User: The target is deoxycytidine triphosphate deaminase from Gammaproteobacteria: MKELDTQTRTELEAAAFRRLLAHLDTHKEVQNIDLMILADFCRNCLSKWMVAAAEERAVPLDYEAAREYVYGMPYNEWKTRYQQPATAEQQAAFEARQAAKREAAQIQGVS
The starting nanobody, numbered sequentially like the target: EVQLLESGGGEVQPGGSLRLSCAASGFSVSSYMMSWYRQAPGKQREWVSTILSSGSTEYAESVKGRFTISRDNAKNTLYLQMSSLRAEDTAVYYCATTPFDYDDPDPDFEGYWGQGTLVTVKP

Modelled complex:
């Protein structure tokens, strides 16, 4: 990998990212809260990472445009069609993960 | 706006008891996990206890069997009942919460914190 020129490496990374989005699209039943519980990220996080990368490069890309790309449709449409309210079990599991993160982190300030 | 205000700290003899309160505004204490932390002089802040929105509780090993976390939904207040206090429990105690926005989760959000209340266990 490190012996590849920058352009080729970038194209491989982009192809893999597009494959990831296509794969997630075949698993719409997996909720964003499920991804957060499992791996501390979700589809909205991927969208935020694209916006952050655009900002670093002075490229105009707003969050809604990034979400439309990641979801393959406007986010409000995806939310209406596929997003389900968190169950009590999902909320408990998410909070347990968040509590474990806070327990592991050393916090020195009040802000 | 979310605000947390701790109270109930003070001086106590070893083996004594105190009850700390954390008055919440801007949200319901039953809707999110709530936690207590403490920081002794010259030490890093450490986790003490958590109550989940479900009501399930967790405790650091150093306080199990001595401390009890609870909440009163009608008063919108979190509590920490401390008993069998030891000198090592001397610290500023903080309450905290991290609200979850299901529509736009943010794993980097550090949450809301109170100003702290001092507990001193005399030697």

Model: All structures and binding outcomes here are computed, not measured.

User: Following D103W and E110W in CDR3, how does binding compare with the starting template?

Model: Neither acidic residue has assignable contacts, since the template has no reliable pose. The mutant is predicted to bind worse. It too lacks a reliable pose, so contacts cannot explain the loss.

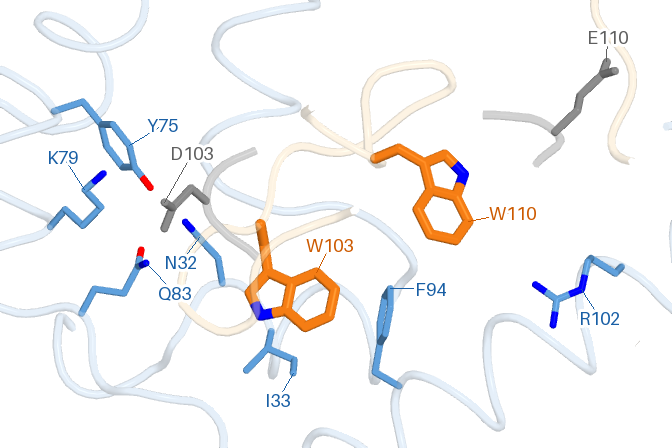
D103W and E110W (old side chains gray, new orange), with target Y75, F94 and R102 (blue). Each close-up shows one of several predicted models, with close polar atoms joined by dashes; some don't hold up in repeat predictions, and the text doesn't count them.

User: How would you classify M33P in CDR1 with T98S in CDR3?

Model: Their original contacts are likewise unknown. The pair is predicted to be affinity-reducing. No clear pose emerges, though proline might distort CDR1.

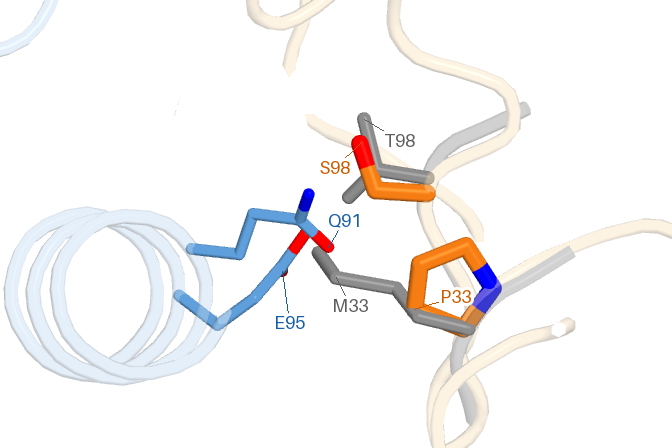
M33P and T98S with target Q91 and E95, the old binder overlaid on the new pose.

User: What verdict would you give T50E in CDR2 with Y102V in CDR3?

Model: Neither old residue has known partners. Very favourable: predicted binding rises sharply, and this becomes the template. Binder E50 forms a salt bridge with target R102, while V102 only grazes target Y75 and Q83. The charge pair plausibly anchors the binder, though neither change is tested alone.

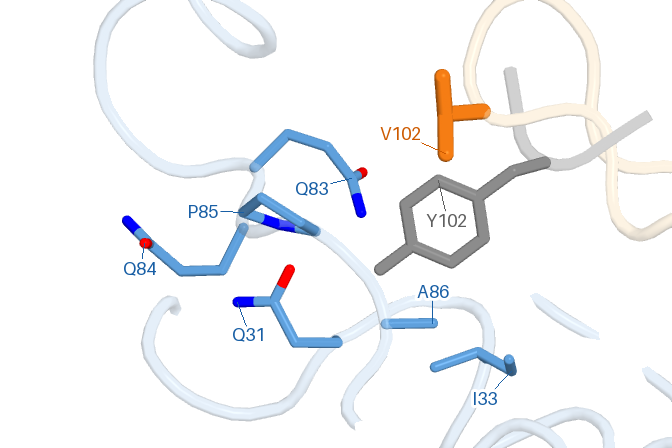
Y102V with target I33, Q83 and P85.

User: What's the binding outcome of L52I in CDR2 with T98E and F100S in CDR3?

Model: Binder L52 brushes target E95, T98 brushes F94 and Q98, and F100 rests against I33, M36 and F94. A large predicted reduction follows, with no dependable pose. Serine probably cannot cover that hydrophobic patch, and glutamate may bury a charge beside it.

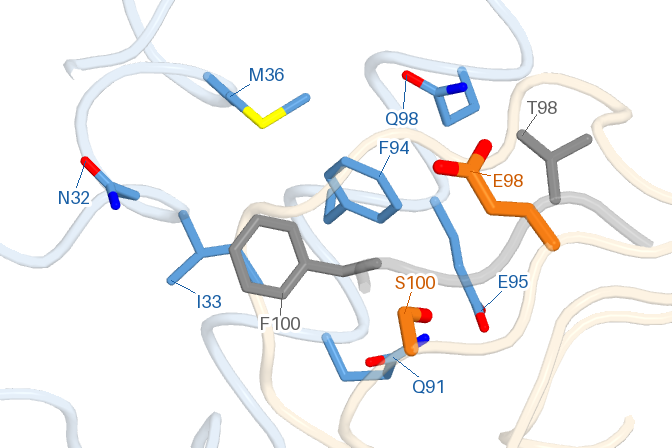
F100S and T98E overlaid on the earlier pose, with target I33, M36 and F94.

User: How should V102Y, P107R and G111K, all in CDR3, affect complex formation?

Model: Binder V102 skims target Y75 and Q83; P107 lies against M36, D40 and C45, its backbone hydrogen-bonding to K101; G111 has no stable partner. Complex formation is predicted to be favoured, making this the template. In a shifted pose, Y102 packs against target I33, A86, Q91 and F94 and hydrogen-bonds to E95. Binder R107 grazes target K48, which loses its salt bridge to binder D104, and K111 stays free. The restored ring may fill space that valine cannot, but its contribution is not isolated.

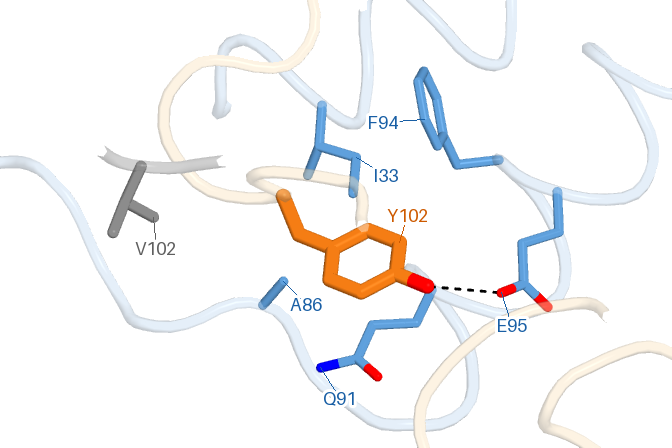
V102Y with target Q91, F94 and E95, the old binder overlaid on the new pose.

User: Tell me what L52Y with CDR3's D106Y does to affinity.

Model: Binder L52 contacts target E95 and A96; D106 contacts M36 and C42, hydrogen-bonds to N44 and salt-bridges K48. The pair greatly lowers predicted affinity, leaving no trustworthy pose. Lost charge pairing or added bulk could be responsible.

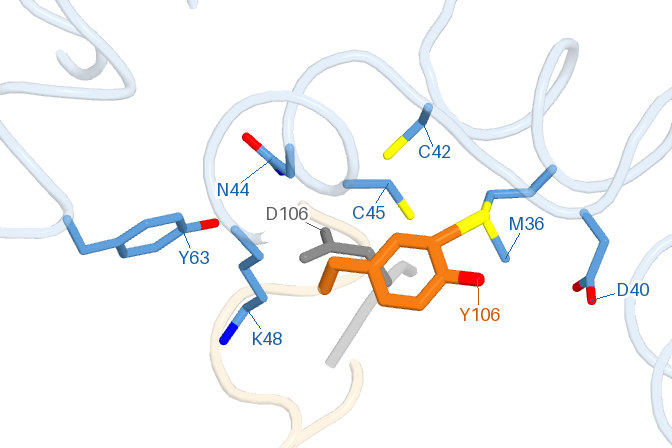
D106Y with target M36, N44 and K48.

User: Following E50Q and S53R in CDR2, plus Y102R, how does binding compare with the template?

Model: Binder E50 pairs with target R102, S53 hydrogen-bonds to E95, and Y102 sits against the F94 patch. The mutant is predicted to bind far worse and cannot be placed reliably. It probably sacrifices both the salt bridge and aromatic packing.

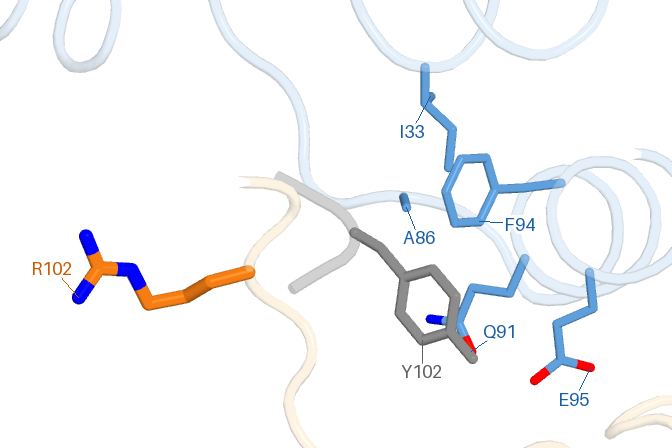
Y102R overlaid on the earlier pose, with target I33, F94 and E95.

User: Classify the mutant with E50K, S54F and D103T.

Model: Binder E50 bridges to target R102, S54 in CDR2 brushes A92, and D103 rests on Q83. It is predicted to be strongly affinity-reducing, with an unresolved pose. Repulsion between lysine and target R102 is one plausible cause.

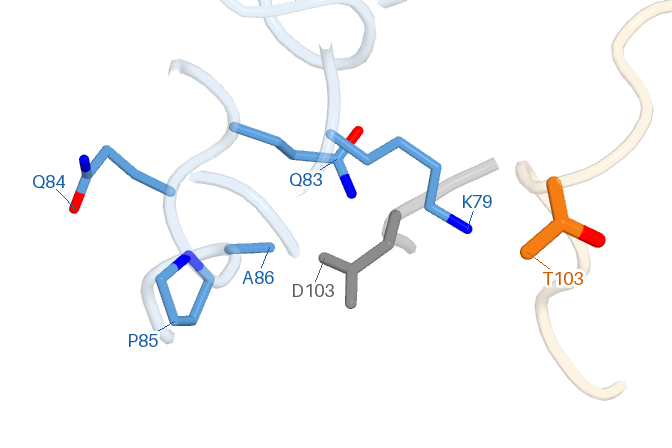
D103T overlaid on the earlier pose, with target Q83 and P85.

User: What's your verdict on P99L, F109A and E110D in CDR3?

Model: None of these residues touches the target consistently. Favourable: predicted binding goes up, and this becomes the template. The replacements make no lasting contacts either. Elsewhere, binder S31 and S53 gain hydrogen bonds to target Q91 and binder M33 meets target Q98, while L52, F100 and Y102 each lose some packing. The benefit may be indirect, through loop shape.

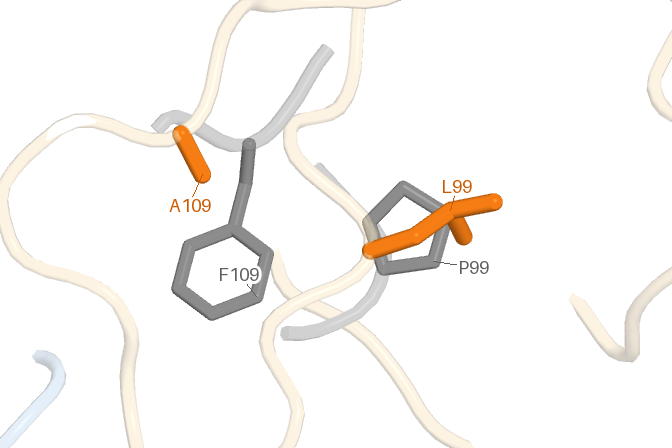
F109A and P99L, with no target residue close enough to draw.

User: What's the binding outcome of P105T and R107S in CDR3?

Model: Binder P105 nestles against target I33, M36 and F94. In this template, R107 lies along target M36 and C45 and salt-bridges D40, despite nearby K101. The prediction is a large reduction. T105 keeps target I33 and F94 and adds a backbone hydrogen bond to N44, but S107 merely grazes C45. Losing the M36 packing and D40 pairing likely outweighs that gain.

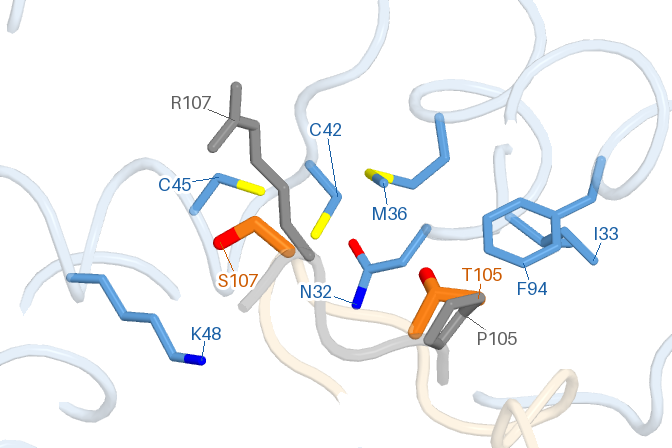
P105T and R107S with target I33, M36, C45 and F94.

User: Predict the effect of E50R and S53G on complex formation.

Model: Binder E50 pairs with target R102, and S53 hydrogen-bonds to Q91 and E95. Complex formation is predicted to be strongly disfavoured, without a credible pose. Arginine probably repels target R102, while glycine removes a bonding hydroxyl.

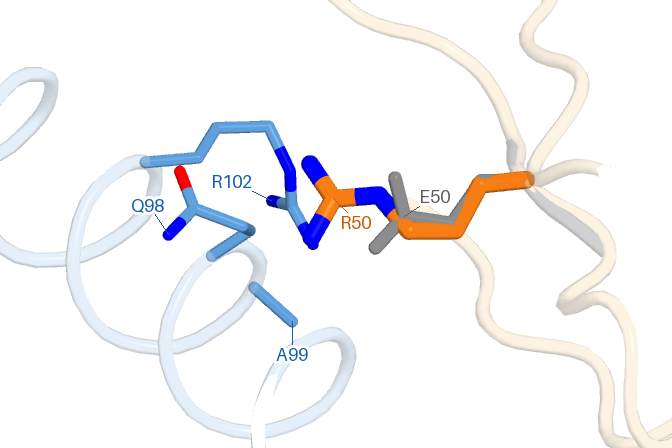
E50R overlaid on the earlier pose, with target Q98, A99 and R102.

User: Tell me what M33N, Y102Q and CDR3's D104H do to affinity.

Model: Binder M33 packs against target E95, Q98 and A99, and Y102 against Q91, F94 and E95; D104 hydrogen-bonds to N32, N44 and Y75. They sharply lower predicted affinity, and the pose becomes uncertain. The amides may pack poorly on this helix, and histidine may disrupt the hydrogen bonds.

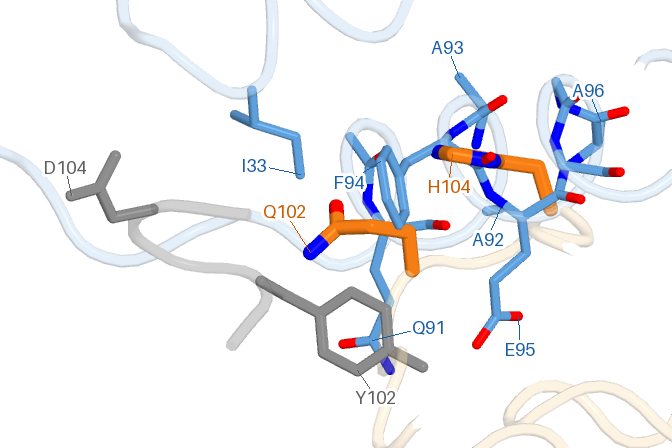
Y102Q and D104H overlaid on the earlier pose, with target Q91, F94 and E95.

User: Following E50T, Y102P and D104I, how does binding compare with the template?

Model: Binder E50 holds target R102, Y102 covers F94, and D104 links N32, N44 and Y75. Predicted binding is far worse. The pose moves: T50 scarcely reaches target R102, P102 skims Y75 and Q83, and I104 has no stable partner. All three losses may contribute.

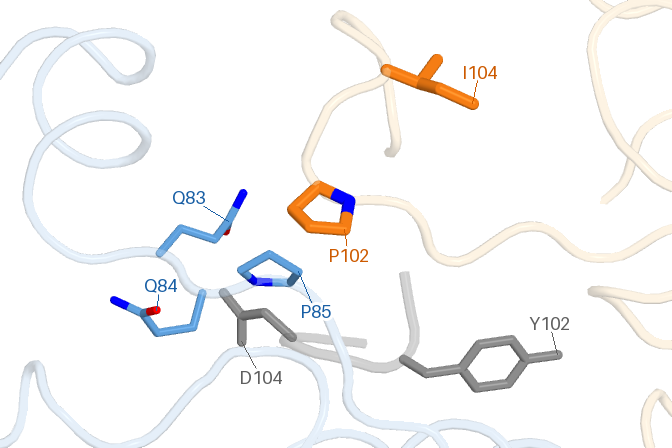
Y102P and D104I with target Q83, Q84 and P85, the old binder overlaid on the new pose.

User: Classify S53K with F100L.

Model: Binder S53 bonds to target Q91 and E95, while F100 leans on F94 and Q98. The pair is predicted to be strongly affinity-reducing, with no settled pose. Lysine may crowd serine's site, and leucine may fit less well than a flat ring.

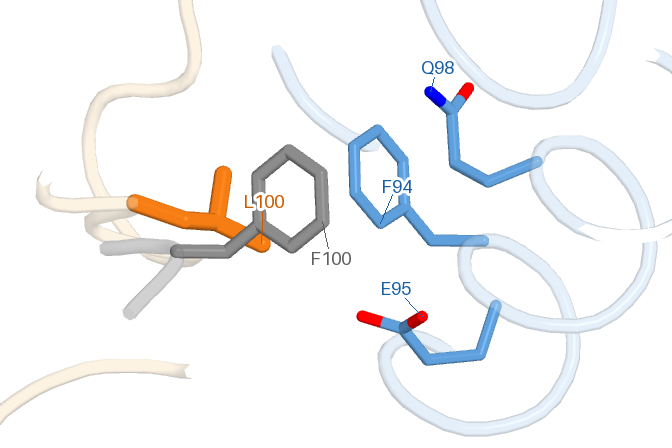
F100L with target F94, E95 and Q98.

User: What verdict would you give E50T, Y102P and R107S?

Model: Binder E50 and R107 pair with target R102 and D40, and Y102 covers F94. Very unfavourable: predicted binding falls steeply. In an altered pose, T50 hydrogen-bonds to target R102, P102 makes a backbone hydrogen bond with Q83, and S107 only brushes the D40 region. New salt bridges to target K79 and K48 apparently cannot compensate.

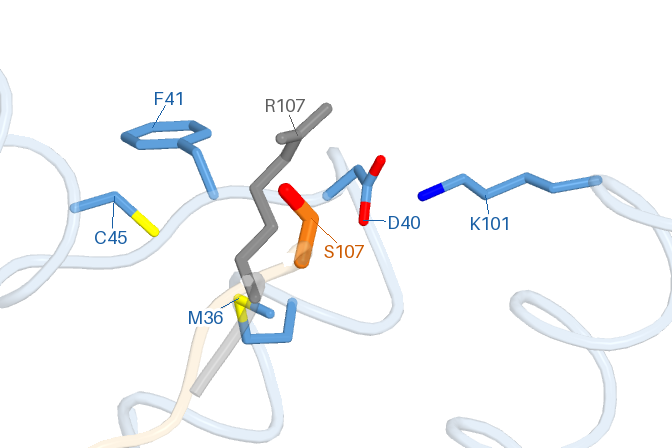
R107S with target M36, D40 and K101.

User: What's the binding outcome of E50T, L52Y and R107A?

Model: Binder E50 and R107 make those same salt bridges, and L52 rests on target E95. A large reduction is predicted. Y52 gains hydrogen bonds to target E95 and R102, and A107 still contacts M36 and D40, but T50 hardly reaches R102. The two missing charge pairs probably dominate.

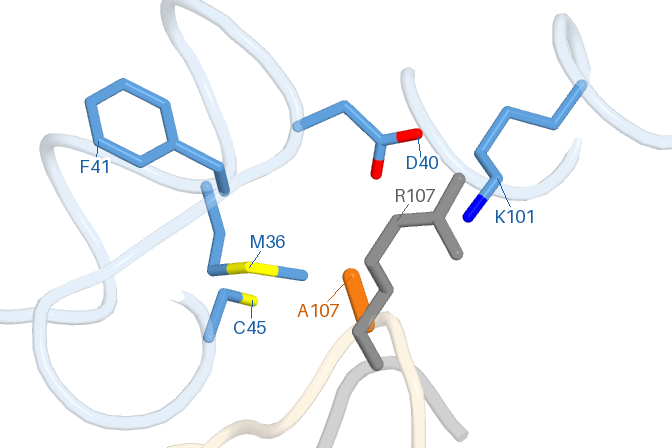
R107A with target M36, D40 and C45.

User: Predict the effect of E50T and R107P on complex formation.

Model: Again, the old residues pair with target R102 and D40. Complex formation is predicted to be strongly disfavoured. T50 grazes target R102, and P107 keeps only C45. Proline occupies this position in an earlier, well-defined complex, so lost charge pairing seems likelier than an intolerable backbone shape.

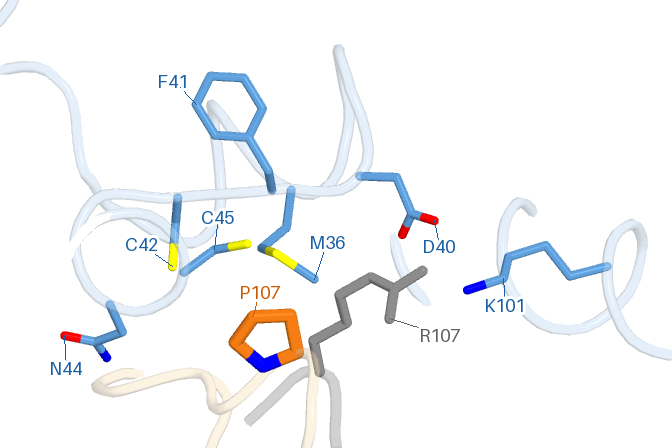
R107P with target M36, D40 and C45.

User: Which design comes out best, and what does this target want?

Model: The best carries T50E, P99L, P107R, F109A, E110D and G111K, and is predicted to bind far better than the start, with a confidently modelled interface: EVQLLESGGGEVQPGGSLRLSCAASGFSVSSYMMSWYRQAPGKQREWVSEILSSGSTEYAESVKGRFTISRDNAKNTLYLQMSSLRAEDTAVYYCATTLFDYDDPDRDADKYWGQGTLVTVKP

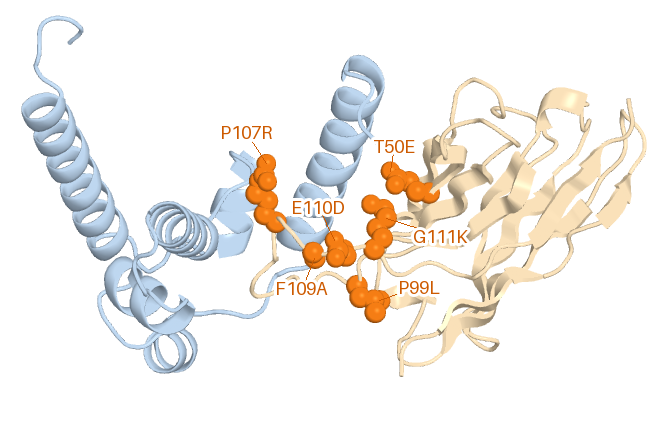
The final complex, target pale blue and binder pale orange, with side chains differing from the start as orange spheres.

The predictions favour complementary charges: acidic binder E50 and E58 facing target R102, D106 and D108 facing target K48, and basic R107 facing target D40. They favour aromatic F100 and Y102 around target F94, with P105 against target I33 and M36. Short polar side chains supply hydrogen bonds, from S53 to target Q91 and E95, and from D104 to target N32, N44 and Y75.

They argue against neutralising or reversing the charge at binder position 50, enlarging S53, or giving up the aromatic rings, D104 or R107, even for new contacts elsewhere. Every mutant combines changes, so each single-position preference remains an inference.